The target is a putative acyl carrier protein from bacteria.

Target sequence: MEEKLISIFNTVREGSGLGDLTTINDQMDLRKDIGFDSFNLAELTVHVEEEFGVDIFEDGIVNTVGEIKAKLNS

Starting nanobody, numbered sequentially along the chain: QVQLAETGGGLVQPGGARTLSCAASESISSFNVIGWYRQAPGKPRELVAEILLGKYLLYGDSLKGRFTISRDNAANTVNLQMNNLAPEDTALYYCNARRFVRGGEADYWGQGTQVTVSS

Modelled complex:
């Protein structure tokens, strides 16, 4: 799961000219730490649904990597 | 050429309410992200509210509970309901729309509508 998440984050970050992440942790904030603006969040949920079949924003926008993992494990 | 037109600005008393409307020259469903930003004098432009992919709502951190974004597909508008307005909400409010394109995003802005909150 984490390898695929890092790959997705890097795909979205590349579109904004950001460098690649090599690691993530549950406390990382999607906007402050991963560097996603609202358009990147729209890109993110499209890629996550394609990879995992899960709508991580179904119950509202989530803010952290840990919240994404919780949605994917439920 | 996409055009966005904001209406509904003006002078409001503290504690008051106002609805802003953004009309688009093409279907609002054609945008992946559409919503509102604001800029007060001497401050950076900040997110107020957005609709992502036609269904996910994102609000600015300082605005929770007072502002509600919605869309009206029949009128082809995106609306911002602002309640309990305070002087710190005084700003130029911009409509913004974005969509996926090959190699990045297409990004469109309206001219803005001024909201002024004073006693």
């Amino acid at each position: 799961m984490e390898e695929k998440l890092i790959s997705i984050f890097n795909t979205v970050r590349e579109g904004s000219g950001l460098g690649d992440l090599t690691t993530i942790n549950d406390q990382m904030d999607l906007r402050k730490d991963i560097g996603f603006d609202s358009f990147n969040l729209a890109e993110l949920t499209v890629h996550v649904e394609e990879e995992f079949g899960v709508d991580i924003f179904e119950d509202g926008i989530v803010n952290t990597v840990g919240e994404i993992k919780a949605k994917l494990n439920s | 050429q996409v055009q966005l037109a904001e209406t509904g600005g003006g002078l409001v008393q503290p504690g008051g309410a106002r609805t802003l409307s953004c009309a688009a020259s093409e279907s609002i469903s054609s945008f992946n992200v559409i919503g509102w930003y604001r800029q007060a004098p001497g401050k950076p432009r900040e997110l107020v509210a957005e609709i992502l992919l036609g269904k996910y709502l994102l609000y600015g951190d300082s605005l929770k509970g007072r502002f509600t974004i919605s869309r009206d597909n029949a009128a082809n508008t995106v609306n911002l309901q602002m309640n309990n307005l305070a002087p710190e909400d005084t700003a130029l409010y911009y409509c913004n729309a974005r969509r996926f394109v090959r190699g990045g995003e297409a990004d469109y802005w309206g001219q803005g509508t001024q909201v002024t909150v004073s006693s």

All structures and binding changes described here are computational predictions, not experimental observations.

## Trial 1: F100L

Changing F100 to leucine in the binder's CDR3 is predicted to impair binding. The phenylalanine ring lies against target F39, A42 and E43, whereas leucine only grazes F39. Nearby contacts shift too. Binder N32 and V33 pick up target F39 and S38 respectively, but binder L58 leaves S38 and binder R98 leaves F39. Binder E105 also ends up near target D37, bringing like charges together. The cost may lie in this rearrangement as much as in the missing ring. The starting design remains the baseline.

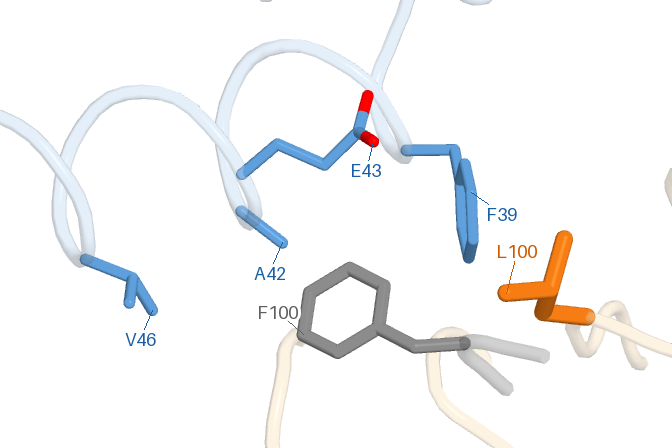
F100L beside target F39, A42, E43 and V46, with the old side chain in gray, the new one in orange and the target's residues in blue. In every panel, a dashed line is a polar contact in that particular model; the discussion ignores those that don't recur across predictions.

## Trial 2: E50N

E50N, in the binder's CDR2, gives a predicted gain. Glutamate and asparagine both hydrogen-bond to target S38, but the shorter asparagine also sits snugly against it, and binder V33 and L52 now close around the same serine. A neutral amide probably suits this spot because it keeps the hydrogen bond without burying a negative charge next to target D37. E50N is carried into the baseline.

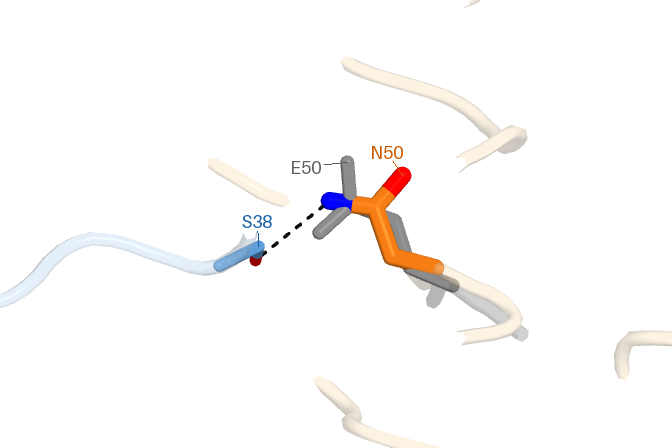
E50N shown with target S38.

## Trial 3: L58I and E105L

Together, L58I in the binder's CDR2 and E105L in its CDR3 bring a large predicted loss. L58 touches target S38 and I61, while isoleucine keeps only I61. At position 105, leucine contacts target F39 as glutamate did. Elsewhere, the salt bridge between binder framework residue D61 and target R31 disappears, and binder F100 loses target A42.

Isoleucine branches closer to the backbone than leucine and may fit this surface less well, but the effects of the two changes cannot be separated. Neither is kept.

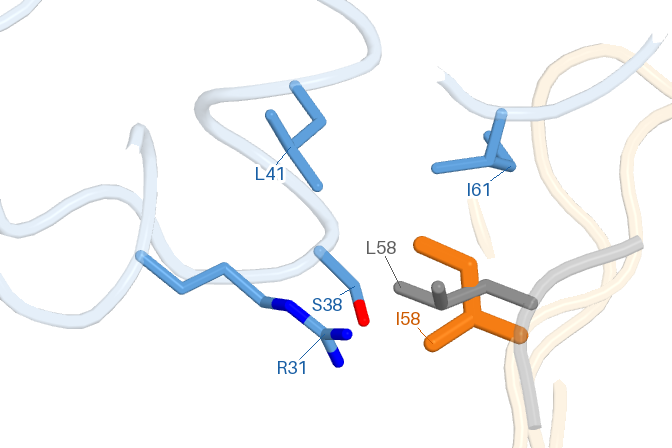
L58I shown with target R31, S38, L41 and I61.

## Trial 4: L53I

With L53I in CDR2, the design is expected to be a weaker binder. Either side chain reaches target A42. Binder K55 gains a salt bridge to target D55, while binder L52 loses its contact with target S38. Moving the branch point may nudge the loop away from that serine, and the new charge pair evidently does not compensate. L53 stays.

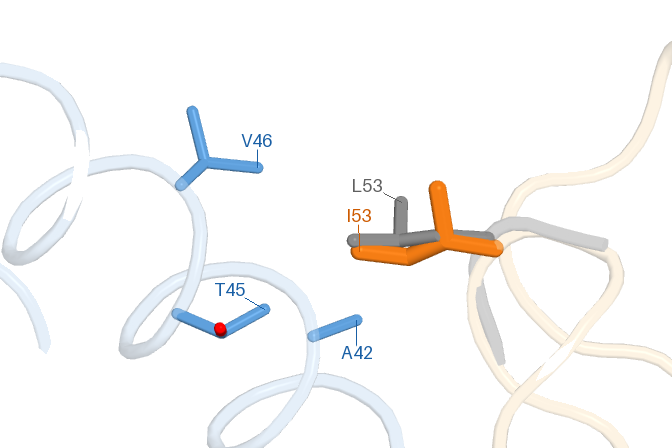
L53I shown with target A42, T45 and V46.

## Trial 5: V33L

The CDR1 change V33L is computed to be strongly unfavorable. Binder V33 nestles against target S38 and F39, near the middle of the interface. With leucine, the complex cannot be placed reliably, so there are no new contacts to interpret. A plausible reading is that valine already fills the space and an extra carbon holds the surfaces apart. The baseline keeps V33.

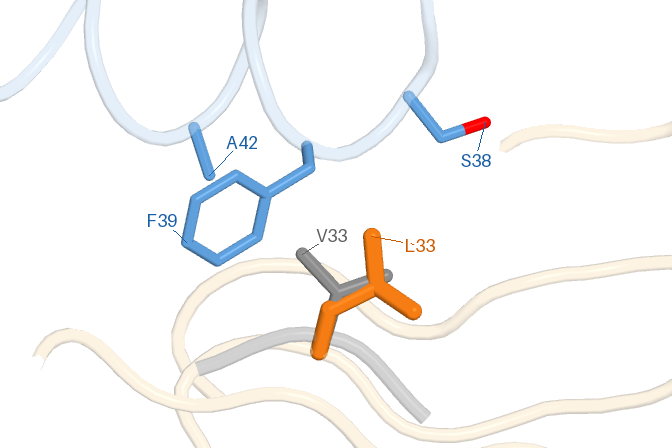
V33L shown with target S38, F39 and A42.

## Trial 6: L58F

L58F, in CDR2, comes out far behind in the prediction. Binder L58 rests against target S38 and I61, and the phenylalanine variant yields no dependable binding arrangement. Both residues are hydrophobic, which points to size or shape as the difficulty: a flat, rigid ring may not fit where leucine does. The change is dropped.

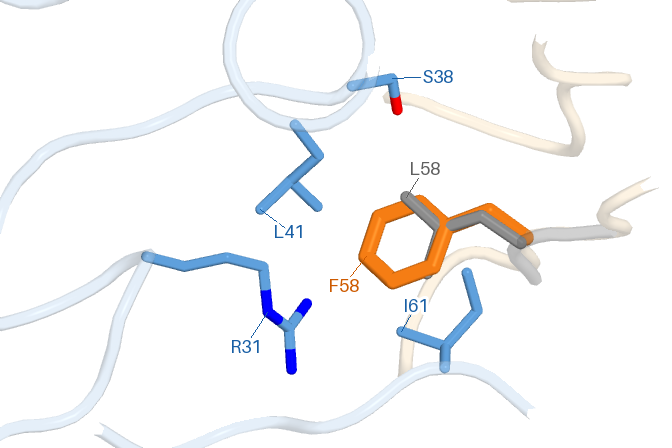
L58F shown with target R31, S38, L41 and I61.

## Trial 7: N32S and E105Q

Combining N32S in CDR1 with E105Q in CDR3 is predicted to improve binding. Binder N32 has no consistent contact with the target, but the smaller serine settles against target F39. Glutamine at 105 keeps the F39 contact that glutamate made, with nearly the same shape and no charge.

The new contact could help, and so could removing an acid from the neighborhood of target D37 and E43. Neither change is tested alone, so the credit belongs to the pair. Both join E50N in the baseline.

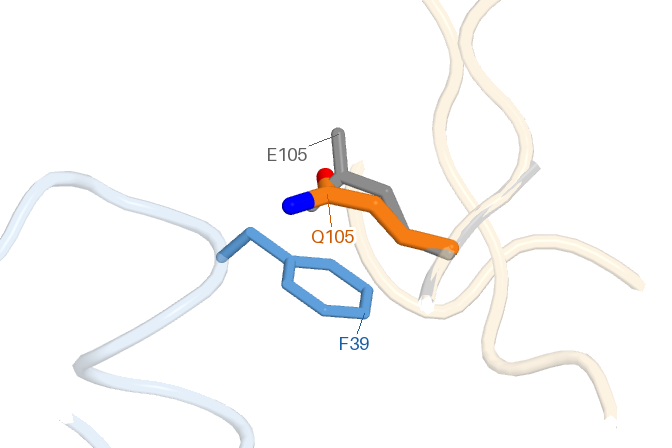
E105Q shown with target F39.

## Trial 8: F100S

F100S, in CDR3, comes out ahead in the prediction. The ring's contacts with target F39, A42 and E43 give way to a marginal touch on F39, and binder L58 loses target S38. These contacts do not explain the gain.

Leucine at this position gave a predicted loss in trial 1, but on a baseline that still had N32, E50 and E105. The difference could come from that background, or from a small polar residue being better suited than leucine to a position left largely exposed. Either way, the ring is dispensable here. F100S is carried forward.

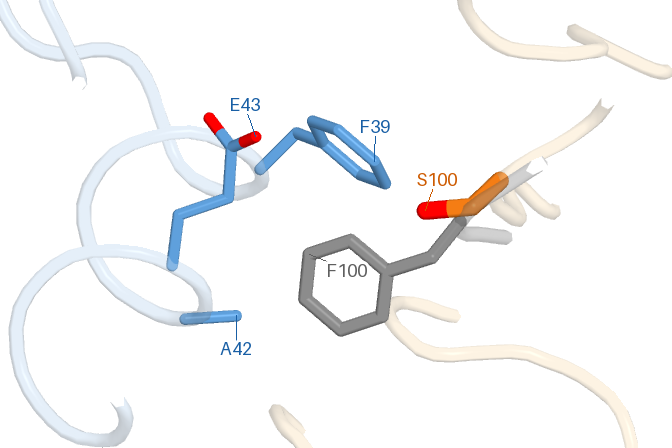
F100S shown with target F39, A42 and E43.

## Trial 9: A106E

A106E leaves predicted binding essentially unchanged. Neither alanine nor glutamate at this CDR3 position makes a lasting contact with the target. An added negative charge seems to be tolerated when it stays clear of the interface, even against this acidic protein. The baseline retains A106.

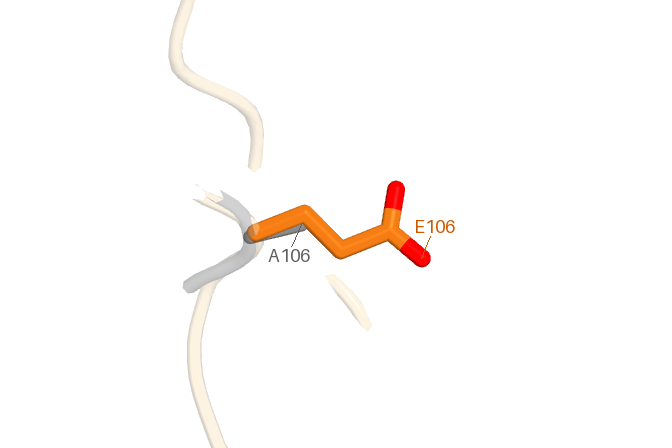
A106E, with no target residue close enough to be drawn.

## Trial 10: R98L

A large predicted loss follows from R98L in CDR3. Binder R98 does two jobs, forming a salt bridge with target D37 and lying against target F39. Leucine preserves the F39 contact but has no charge to offer the aspartate. With no other contact changing, the lost salt bridge is the likely cause, and R98 stays.

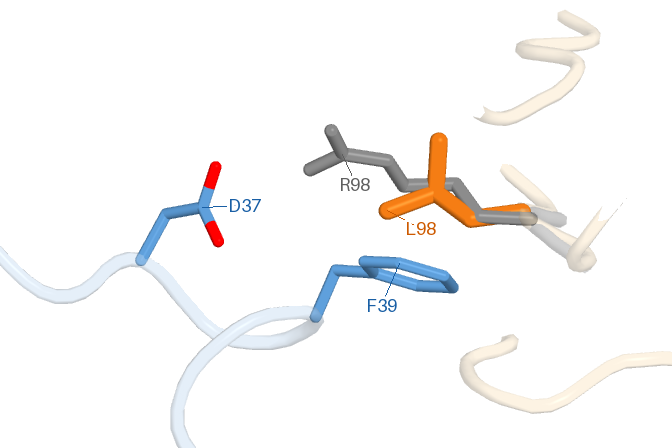
R98L shown with target D37 and F39.

## Trial 11: L58W

The CDR2 variant L58W is expected to be a much weaker binder. In the present baseline, binder L58 touches only target I61. Tryptophan keeps that contact and extends to target R31 and L41, while binder Y56 loses target T45. The bulky ring may gain its reach by disturbing how the rest of CDR2 sits, so touching more of the target need not mean a better fit. L58W is set aside.

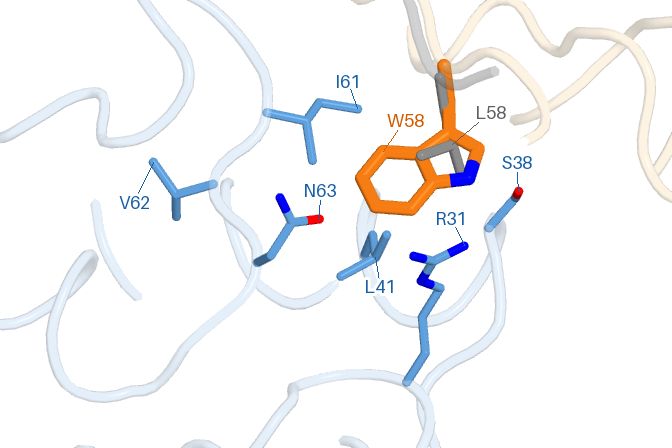
L58W shown with target R31, S38, L41, I61, V62 and N63.

## Trial 12: N50E and Q105S

Returning to glutamate in CDR2 with N50E, together with Q105S in CDR3, is computed to be unfavorable. Glutamate keeps the hydrogen bond to target S38 but lacks asparagine's close fit against it, and binder L52 loses S38 as well. Serine at 105 still touches target F39, as glutamine did.

This largely reverses the contact changes of trial 2, making N50E a likely contributor, although Q105S may share the cost. The baseline keeps N50 and Q105.

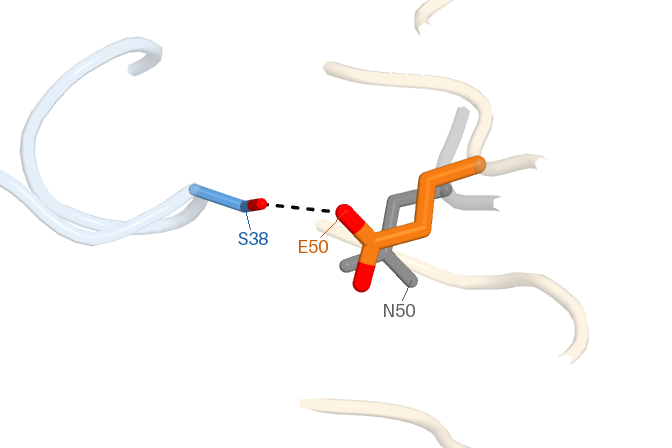
N50E shown with target S38.

## Trial 13: L58F

Made on a baseline that now includes S32, S100 and Q105, L58F is again predicted to impair binding severely. This time the contacts can be read. Phenylalanine adds target L41 to leucine's contact with target I61, but binder Y56 loses its own contact with I61. As with tryptophan, a ring at 58 appears to gain surface at the neighboring tyrosine's expense. Leucine stays.

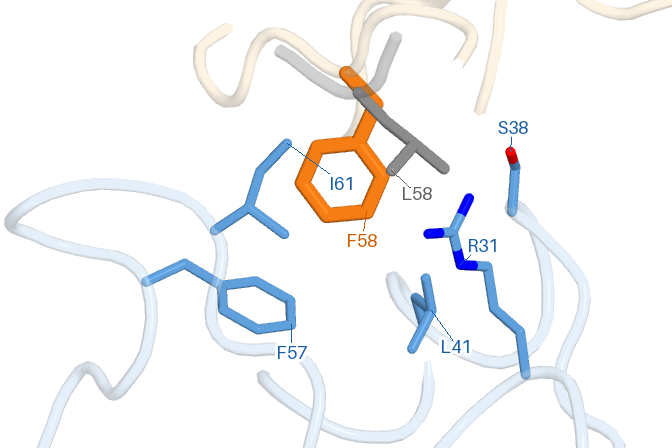
L58F shown with target R31, S38, L41, F57 and I61.

## Trial 14: N50W and L52Y

The paired CDR2 changes N50W and L52Y are computed to be highly unfavorable. In the baseline, binder N50 hydrogen-bonds to target S38 and fits against it, while binder L52 is surrounded by target S38, L41, A42 and I61. The variant has no trustworthy docked structure. Two large aromatics probably overcrowd this closely fitted region, though either one might be responsible. Both are discarded.

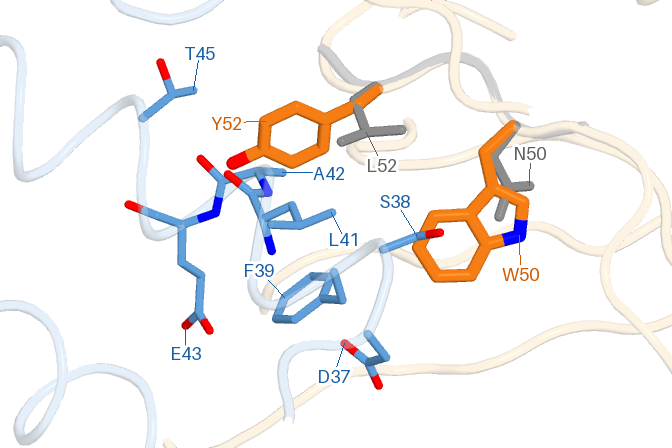
N50W and L52Y, with the variant laid onto the earlier design's pose, shown with target D37, S38, F39, L41, A42, E43 and T45.

## Trial 15: Y56D

With Y56D in CDR2, the design falls far behind in the prediction. Binder Y56 spreads across target T45, D55, F57 and I61 and also hydrogen-bonds to D55. The aspartate variant cannot be positioned on the target with any certainty. Aspartate is too short to cover that surface, and it would bring a negative charge toward target D55 and E58. Lost coverage and repulsion could both contribute. Y56 is retained.

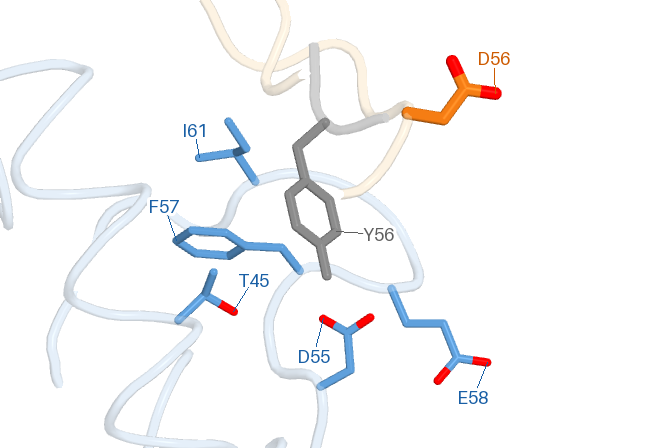
Y56D, with the variant laid onto the earlier design's pose, shown with target T45, D55, F57, E58 and I61.

## Trial 16: G54N

G54N, in CDR2, is computed to be about neutral. Neither glycine nor asparagine engages the target consistently, and the loop appears able to accept a side chain here. Binder Y56 loses target T45 with no evident penalty, which suggests that this contact is minor and that its loss cannot by itself explain trial 11. The baseline keeps G54.

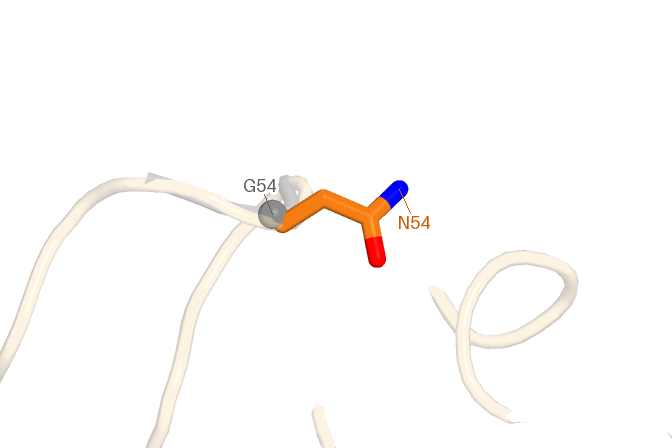
G54N, with no target residue close enough to be drawn.

## Trial 17: L58Y

For L58Y in CDR2, the result is a predicted loss. Where leucine meets only target I61, tyrosine also lies against target R31 and L41 and forms a hydrogen bond to R31. The penalty is milder than with phenylalanine or tryptophan, perhaps because that bond repays part of the cost of accommodating a ring. The contacts alone do not show what that cost is. L58 remains in the baseline.

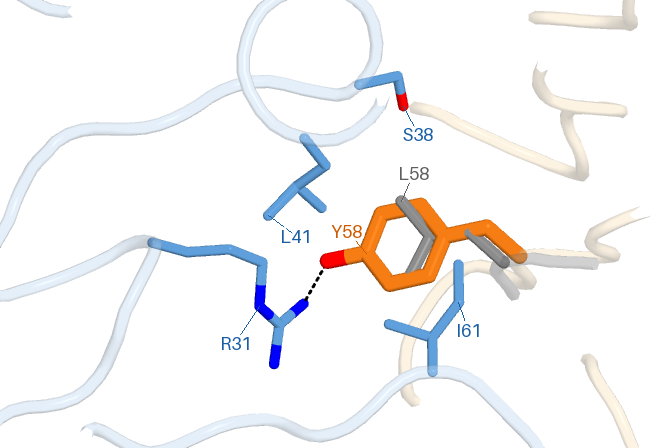
L58Y shown with target R31, S38, L41 and I61.

## Trial 18: N50E and Q105A

N50E in CDR2 with Q105A in CDR3 is expected to make a much weaker binder. Glutamate again holds the hydrogen bond to target S38 without asparagine's close contact, and binder L52 again loses S38. Alanine still touches target F39, but the salt bridge between binder D61 and target R31 is gone.

This variant differs from that of trial 12 only at position 105, so alongside E50, alanine fares worse than serine in the prediction. A polar side chain may help there, though the shared F39 contact does not reveal how. Neither change is kept.

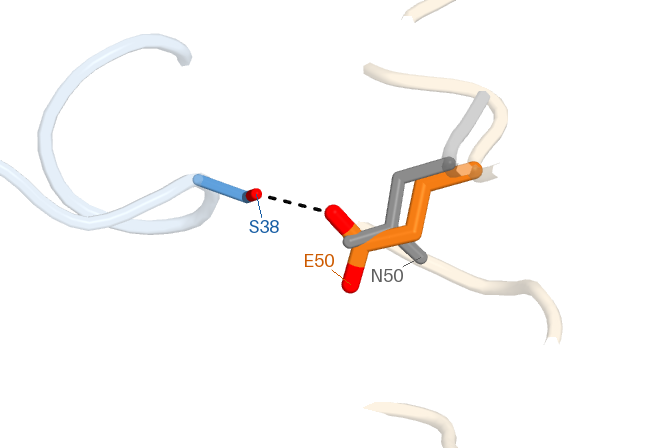
N50E shown with target S38.

## The resulting design

The best design is the baseline established in trial 8, carrying N32S, E50N, F100S and E105Q. It is predicted to bind much more strongly than the starting nanobody, and its interface is modelled with confidence.

Final sequence: QVQLAETGGGLVQPGGARTLSCAASESISSFSVIGWYRQAPGKPRELVANILLGKYLLYGDSLKGRFTISRDNAANTVNLQMNNLAPEDTALYYCNARRSVRGGQADYWGQGTQVTVSS

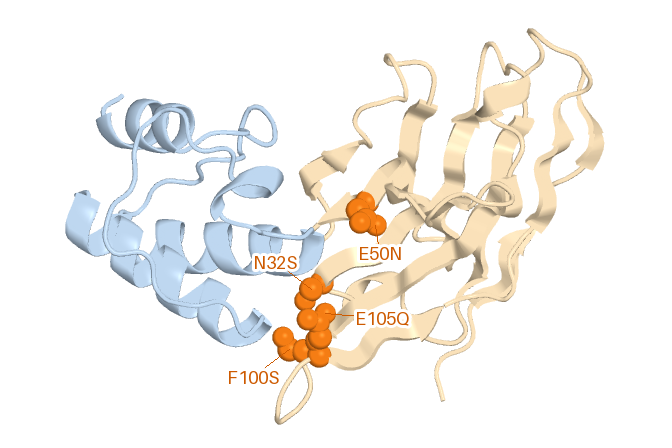
The whole final complex, with the target in pale blue, the binder in pale orange and the side chains that differ from the start as orange spheres.

## What this target wants

Around target S38 and F39, the predictions favor compact, uncharged side chains. Binder N50 supplies a neutral hydrogen bond to S38, V33 fits against both residues, and S32 and Q105, supported only as a pair, flank F39. Serine serves at binder position 100 despite making little contact. Charge is favored where it has a partner, most clearly binder R98 with target D37. The salt bridge from binder D61 to target R31 is also worth preserving, although it is never tested directly.

Across target L41, A42 and I61, the predictions favor leucines at binder positions 52, 53 and 58, with the evidence strongest at 58. Beside them, binder Y56 provides a broad ring for target F57 and I61 and a hydrogen bond to target D55.

The changes to avoid, on these predictions, are an acid at binder position 50 or 56, loss of the positive charge at 98, leucine at 33, isoleucine at 53, an aromatic ring at 58, and large aromatics at 50 and 52 together. Binder positions 54 and 106 tolerate the substitutions tried but offer no predicted gain. Overall, the predictions favor a close fit and well-matched charges over added bulk.